Scientist: The target is a winged helix-turn-helix domain-containing protein from Lactobacillales, with this sequence: MEIYPDRKQVLKKGVEVDLTPTEYALLFLLASHPKQLFSRDQLLDAVKGLDFDGTDRIIDTHIKNLRQKIEGDKRNPHYILTAYGTGYRFGGQK

The starting minibinder is: MVRFNAVDSKGRVYEIEILSVKRDKDSITAYARVRFKGEIWNLEYVVKPPFTARKVAYALFEMLSQLMDDPDDLRPDEEGIEKLDKFLQ

In silico complex, binder last:
């Protein structure tokens, strides 16, 4: 998976993945800090103004949709990791 | 390795194996295999202190609920929780 910040583009095996602005912002933030665990509030603050609805459940929905677009085998996900009650972390290489 | 079952709100049974845990700075990364409806899911997820059996189990359940549309109110069996607690020590 390749991320091109200049044009806010994500490619997977050479094919563009169509992300919403919120999905891209979440992926970019997580991938830019691969060892950092982000709370739902931190993620919400980072995407505030893109697709604001004001709840932690909004973040969970965006993460679910993002996973569906970037995780190749749903039964073996590895880009986005969940931490119960806390938030999310990038699990990809690097 | 620890094996236990979890049951969702519809009474469906998930067979769970916690294969290993890897400690990082102030968290652990757990590696689990879940068998459900004849399919095998290989999952990696994060646990923050305290590293209790319930926290390890419910972190997995939260990840499952985002990957699968149906699991709701997953609950582990209590014998499995005691095995998992011993494994984490």
């Amino acid at each position: 998976m390749e991320i091109y910040p200049d044009r806010k583009q994500v490619l997977k095996k050479g094919v563009e993945v169509d992300l919403t602005p919120t999905e891209y912002a979440l992926l970019f933030l997580l991938a830019s800090h691969p060892k950092q665990l982000f709370s739902r509030d931190q993620l919400l603050d980072a995407v505030k103004g893109l697709d604001f609805d004001g709840t932690d459940r909004i973040i969970d929905t965006h993460i679910k949709n993002l996973r569906q677009k970037i995780e190749g085998d749903k039964r073996n996900p590895h880009y986005i990791l969940t931490a119960y009650g806390t938030g999310y972390r990038f699990g990809g290489q690097k | 390795m620890v094996r236990f079952n979890a049951v969702d709100s519809k009474g469906r049974v998930y067979e769970i194996e916690i294969l290993s845990v890897k400690r990082d700075k102030d968290s652990i990364t757990a590696y689990a295999r879940v068998r459900f409806k004849g399919e095998i899911w290989n999952l990696e997820y994060v646990v923050k202190p305290p590293f209790t059996a319930r926290k390890v189990a419910y972190a997995l359940f939260e990840m499952l609920s985002q990957l699968m549309d149906d699991p709701d109110d997953l609950r582990p069996d209590e014998e499995g929780i005691e095995k998992l607690d011993k494994f984490l020590q």

All structures and binding outcomes here are computed predictions, not measurements.

What happens with I40M+V46A, in the binder's fourth strand?

Colleague: Predicted binding is weaker. Ile40 only grazes the target's Arg75, while Val46 rests against its Leu81, Ala83 and Arg89 and forms a backbone hydrogen bond with Thr82. Alanine may fill that space poorly, but the variant cannot be placed reliably, and neither substitution is tested alone.

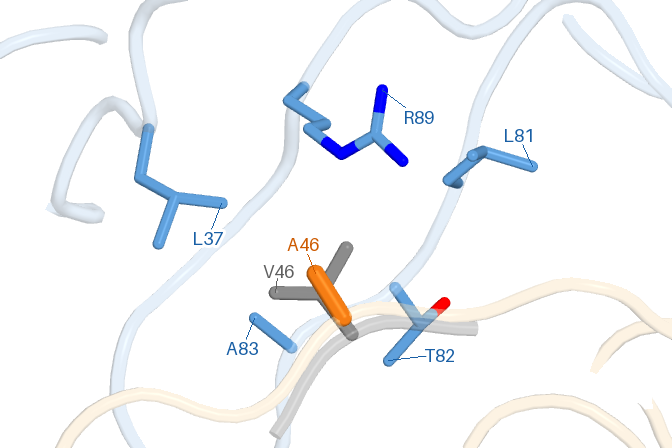
V46A beside the target's Leu81, Thr82, Ala83 and Arg89, with the old side chain gray, the new one orange and target residues blue. Throughout, dashed lines are the polar contacts of just the one model drawn; only those that persist from model to model count as bonds in the text.

Scientist: And E62H, in the first helix?

Colleague: It is predicted to destabilize the complex. Glu62 forms a salt bridge with the target's Arg40, hydrogen-bonds to Gly85's backbone and lies against Thr82 and Tyr84. Histidine's position is uncertain, but it may be too short to reach a polar partner.

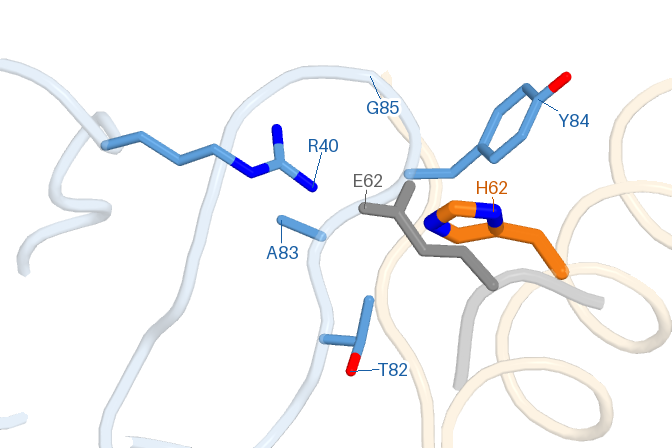
E62H with the target's Arg40, Thr82, Tyr84 and Gly85.

Scientist: What about L43I, in the fourth strand?

Colleague: Predicted binding weakens, with no dependable arrangement of the complex. Leu43 sits against the target's Pro77. Isoleucine is equally hydrophobic but branches nearer the backbone, so shape may matter here.

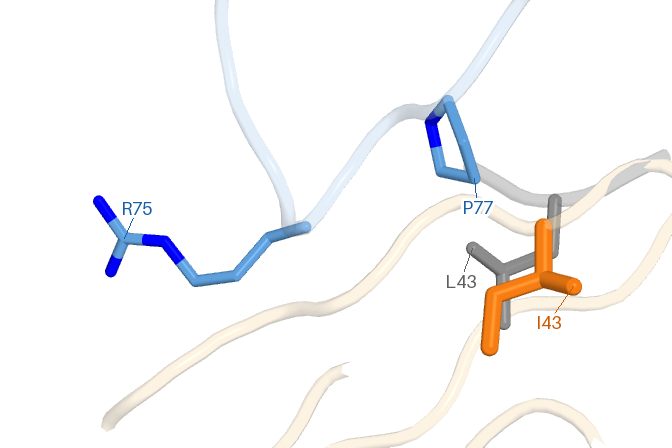
L43I near the target's Arg75 and Pro77.

Scientist: How does M63F+Q66E fare, in the first helix?

Colleague: The pair is predicted to destabilize the complex. Met63 covers the target's Pro77 and Thr82, and Gln66 hydrogen-bonds to its Arg67 and Tyr88. The new contacts are unclear, and either the rigid ring or the added charge could be responsible.

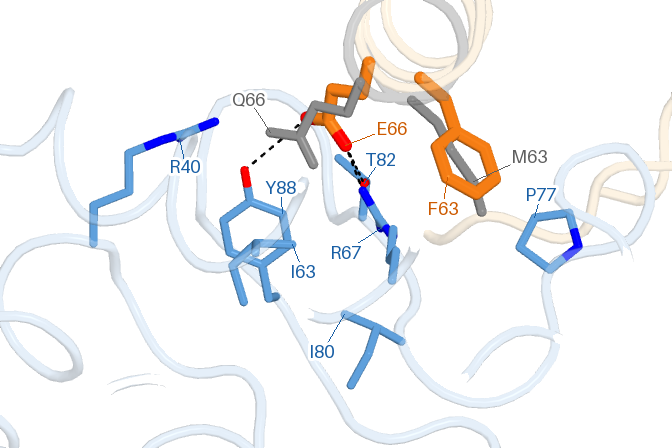
M63F+Q66E with the target's Arg67, Pro77, Thr82 and Tyr88.

Scientist: What does A59N do in that helix?

Colleague: It gives weaker predicted binding. Ala59 lies against the target's Tyr84. A larger, polar side chain may crowd that ring, although the modelled complex is too uncertain to show this.

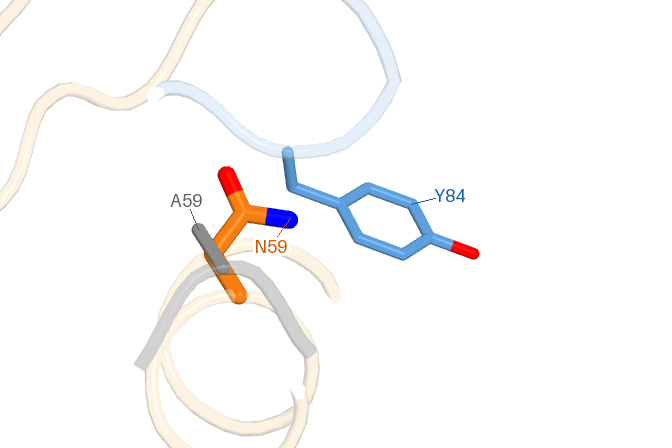
A59N beside the target's Tyr84.

Scientist: And A59G+F61L?

Colleague: Predicted binding is weaker, and the binder's placement is doubtful. Glycine removes the methyl group facing the target's Tyr84, while Phe61 has no consistent target contact. This variant alone cannot separate their effects.

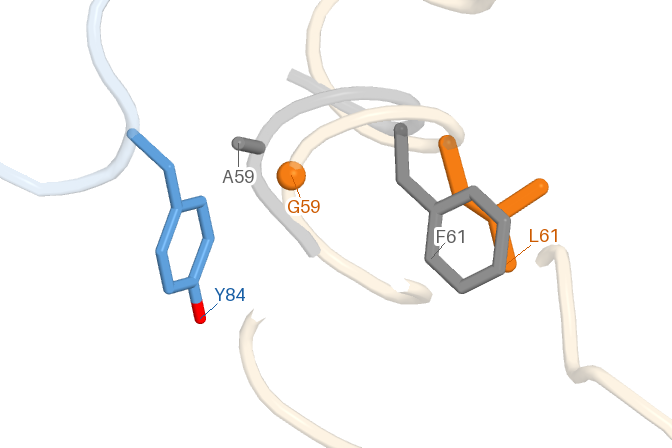
A59G+F61L with the target's Tyr84.

Scientist: What about E39R, in the fourth strand?

Colleague: This is predicted to destabilize the complex. Glu39 lies along the target's Arg75 and forms a salt bridge with it. No trustworthy structure emerges, but reversing the charge would plausibly turn attraction into repulsion.

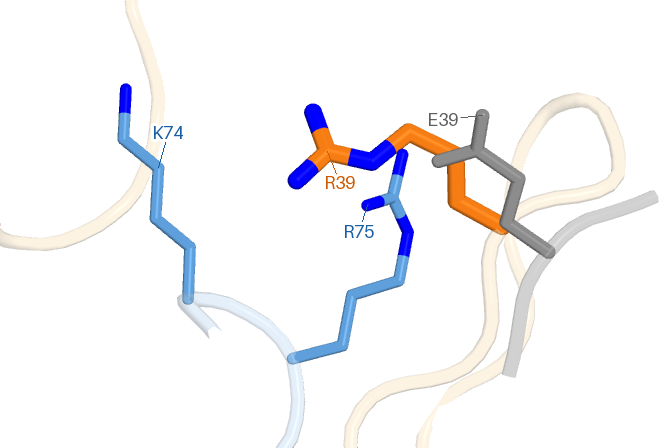
E39R, overlaid on the parent's pose, near the target's Lys74 and Arg75.

Scientist: How about K48R+D69E, both in loops?

Colleague: Predicted binding is weaker. Lys48 touches the target's Leu37, and Asp69 has no regular partner in this parent. Both substitutions preserve charge, and with the new arrangement unresolved, the contacts offer no explanation.

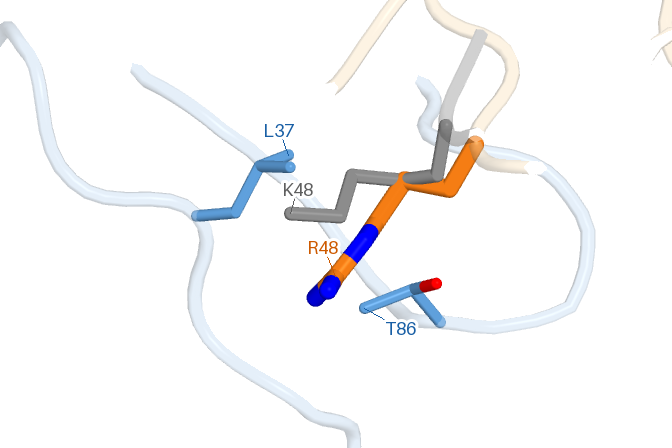
K48R near the target's Leu37 and Thr86.

Scientist: What does Q66E do by itself?

Colleague: It is enough to weaken predicted binding. Gln66's amide can both donate and accept hydrogen bonds, whereas charged glutamate only accepts them and is costlier to bury. That may outweigh any attraction to the target's Arg67, though the new contacts are uncertain. Whether M63F also hurts remains open.

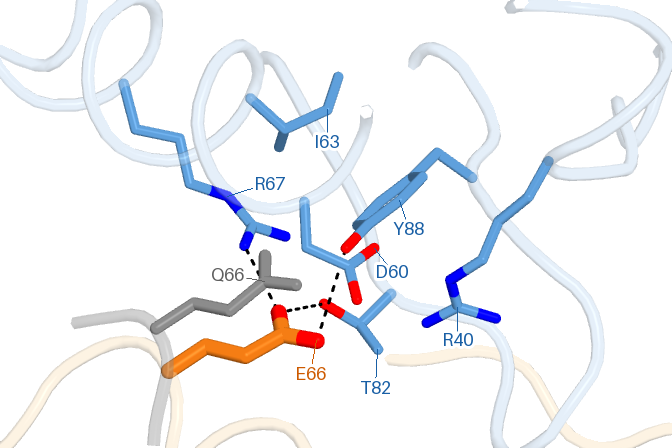
Q66E among the target's Asp60, Arg67, Thr82 and Tyr88.

Scientist: And A59G by itself?

Colleague: Predicted binding is stronger, so this becomes the parent sequence. Gly59 only brushes the target's Tyr84, but the binder's Val46 gains a backbone hydrogen bond to that residue, and Lys55 now rests against it. Lys48 also reaches the target's Thr86, and Glu62 no longer sits close to the like-charged Asp60. Val46 loses its contact with Arg89, and Gln66 its packing against Tyr88.

Glycine usually costs helix stability, but removing the methyl may let the surfaces settle together better. This also points to F61L as the liability in the earlier pair, perhaps through the binder's own fold.

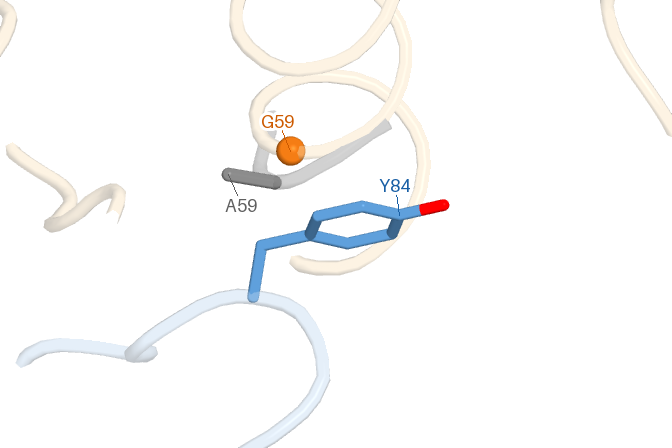
A59G beside the target's Tyr84.

Scientist: On that parent, what does N42T+K48R do?

Colleague: It is predicted to destabilize the complex severely, leaving no credible placement. Asn42 hydrogen-bonds to the target's Asn76 and pairs backbones with Arg75, while Lys48 touches Leu37 and Thr86. Shorter, branched threonine might miss Asn76, but K48R appears in both unfavorable pairs, so the blame cannot be assigned.

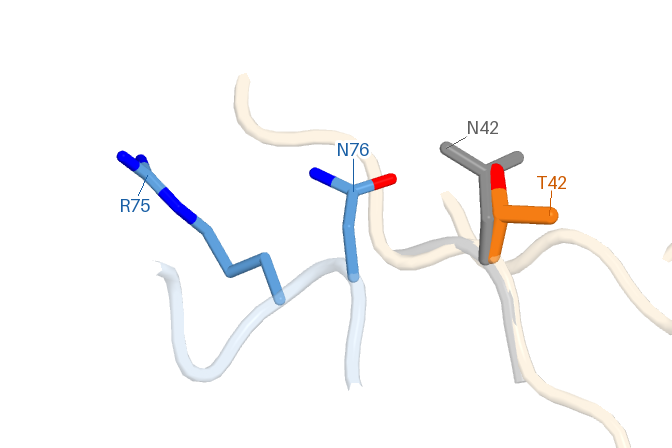
N42T, superimposed on the parent's pose, with the target's Arg75 and Asn76.

Scientist: What about E62Y?

Colleague: Predicted binding is essentially unchanged, and the parent stays. Tyr62 gives up the salt bridge and the bond to Gly85, but hydrogen-bonds to the target's Arg40 and Asp60 and still lies against Thr82 and Tyr84. The binder's Met63 loses contact with Pro77. Tyrosine's long reach may supply compensating bonds that histidine cannot, so a negative charge seems optional.

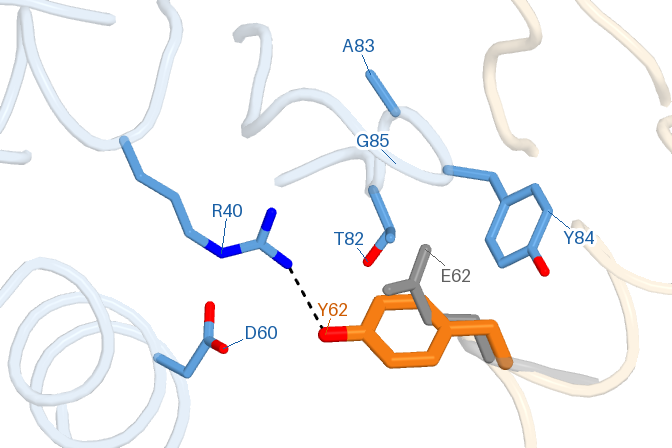
E62Y with the target's Arg40, Asp60, Thr82 and Tyr84.

Scientist: And K25P+K55R, in a loop and the first helix?

Colleague: Together they are predicted to stabilize the complex, and both enter the parent sequence. Position 25 has no lasting target contact either way, and Arg55 lies against the target's Tyr84 as lysine does. Proline might stiffen the loop, or arginine's flat guanidinium might suit the aromatic ring, but the contacts don't distinguish these possibilities.

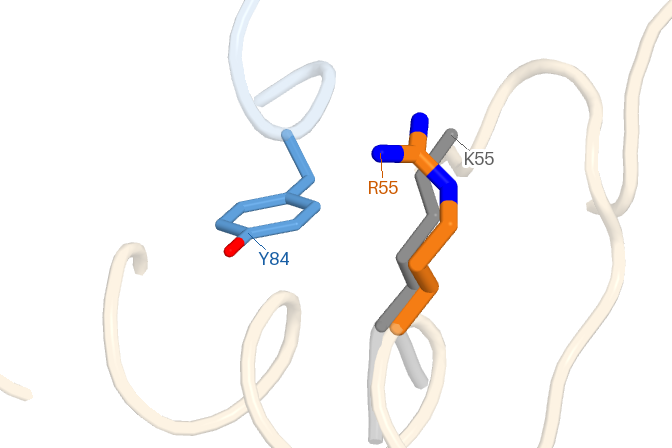
K55R beside the target's Tyr84.

Scientist: What happens with K48P?

Colleague: Predicted binding is much stronger, and the substitution is carried forward. Pro48 keeps the contact with the target's Leu37 and trades Thr86 for Tyr84, while the binder's Val46 regains Arg89. A compact, nonpolar ring probably suits those leucine and tyrosine side chains better than flexible, charged lysine, and it may also hold the loop in shape.

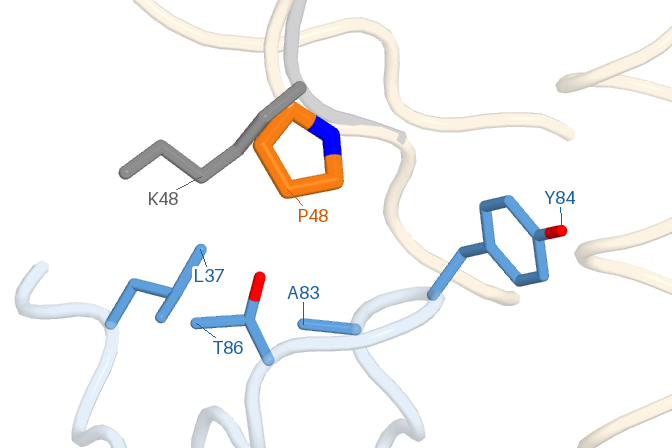
K48P among the target's Leu37, Ala83, Tyr84 and Thr86.

Scientist: How does Y31N fare, in the third strand?

Colleague: Predicted binding stays about level, so the parent is kept. Tyr31 hydrogen-bonds to the target's Lys94, whereas Asn31 finds no regular partner. That bond to the target's flexible last residue apparently contributes little.

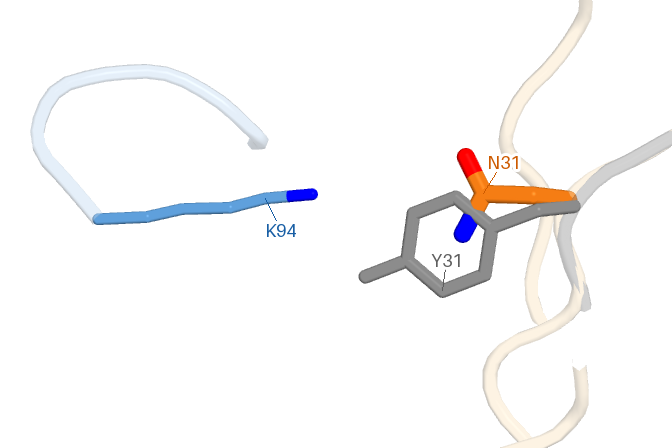
Y31N near the target's Lys94.

Scientist: And E39Y?

Colleague: It is predicted to destabilize the complex greatly. Tyr39 still lies along the target's Arg75 but cannot form the salt bridge. The binder's Asp69 also switches its salt bridge from Lys74 to Lys64, and Val46 loses Arg89. Taken with E39R, this suggests that position 39 needs negative charge and that packing alone is insufficient.

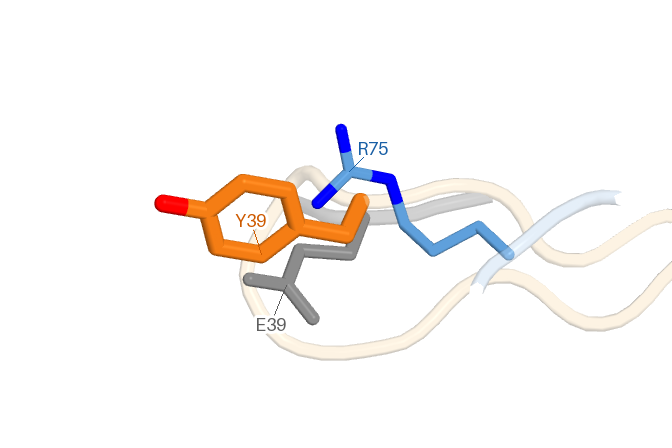
E39Y beside the target's Arg75.

Scientist: Which design comes out best overall?

Colleague: The one carrying K25P+K48P+K55R+A59G. Its predicted binding is far stronger than the starting design's, and its interface is modelled with confidence. Its sequence is: MVRFNAVDSKGRVYEIEILSVKRDPDSITAYARVRFKGEIWNLEYVVPPPFTARRVAYGLFEMLSQLMDDPDDLRPDEEGIEKLDKFLQ

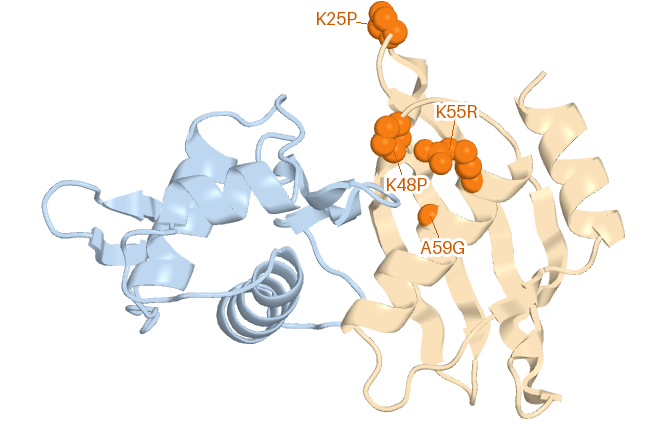
The final complex, with the target pale blue, the binder pale orange and side chains that differ from the start as orange spheres.

Scientist: So what does this target want from a binder?

Colleague: The predictions favor a strand that pairs with the target's backbone, through Asn42 to Arg75 and through Val46 to Thr82 and Tyr84. Along it, they favor an acidic residue at 39 facing Arg75 and leucine at 43 against Pro77. The binder's Trp41 and Leu67 add packing, though neither is varied.

Around the target's Tyr84, they favor proline at binder position 48 and glycine at 59. Arginine at 55 also lies there, but is supported only together with proline at 25. In the helix, position 62 takes glutamate or tyrosine, both able to reach the target's Arg40, and 66 prefers neutral glutamine against Arg67 and Tyr88. Tyr31 appears dispensable.

The predictions argue against losing the negative charge at 39, adding bulk at 59, and placing isoleucine at 43, histidine at 62 or glutamate at 66. They also suggest keeping Phe61, even though it has no consistent contact with the target.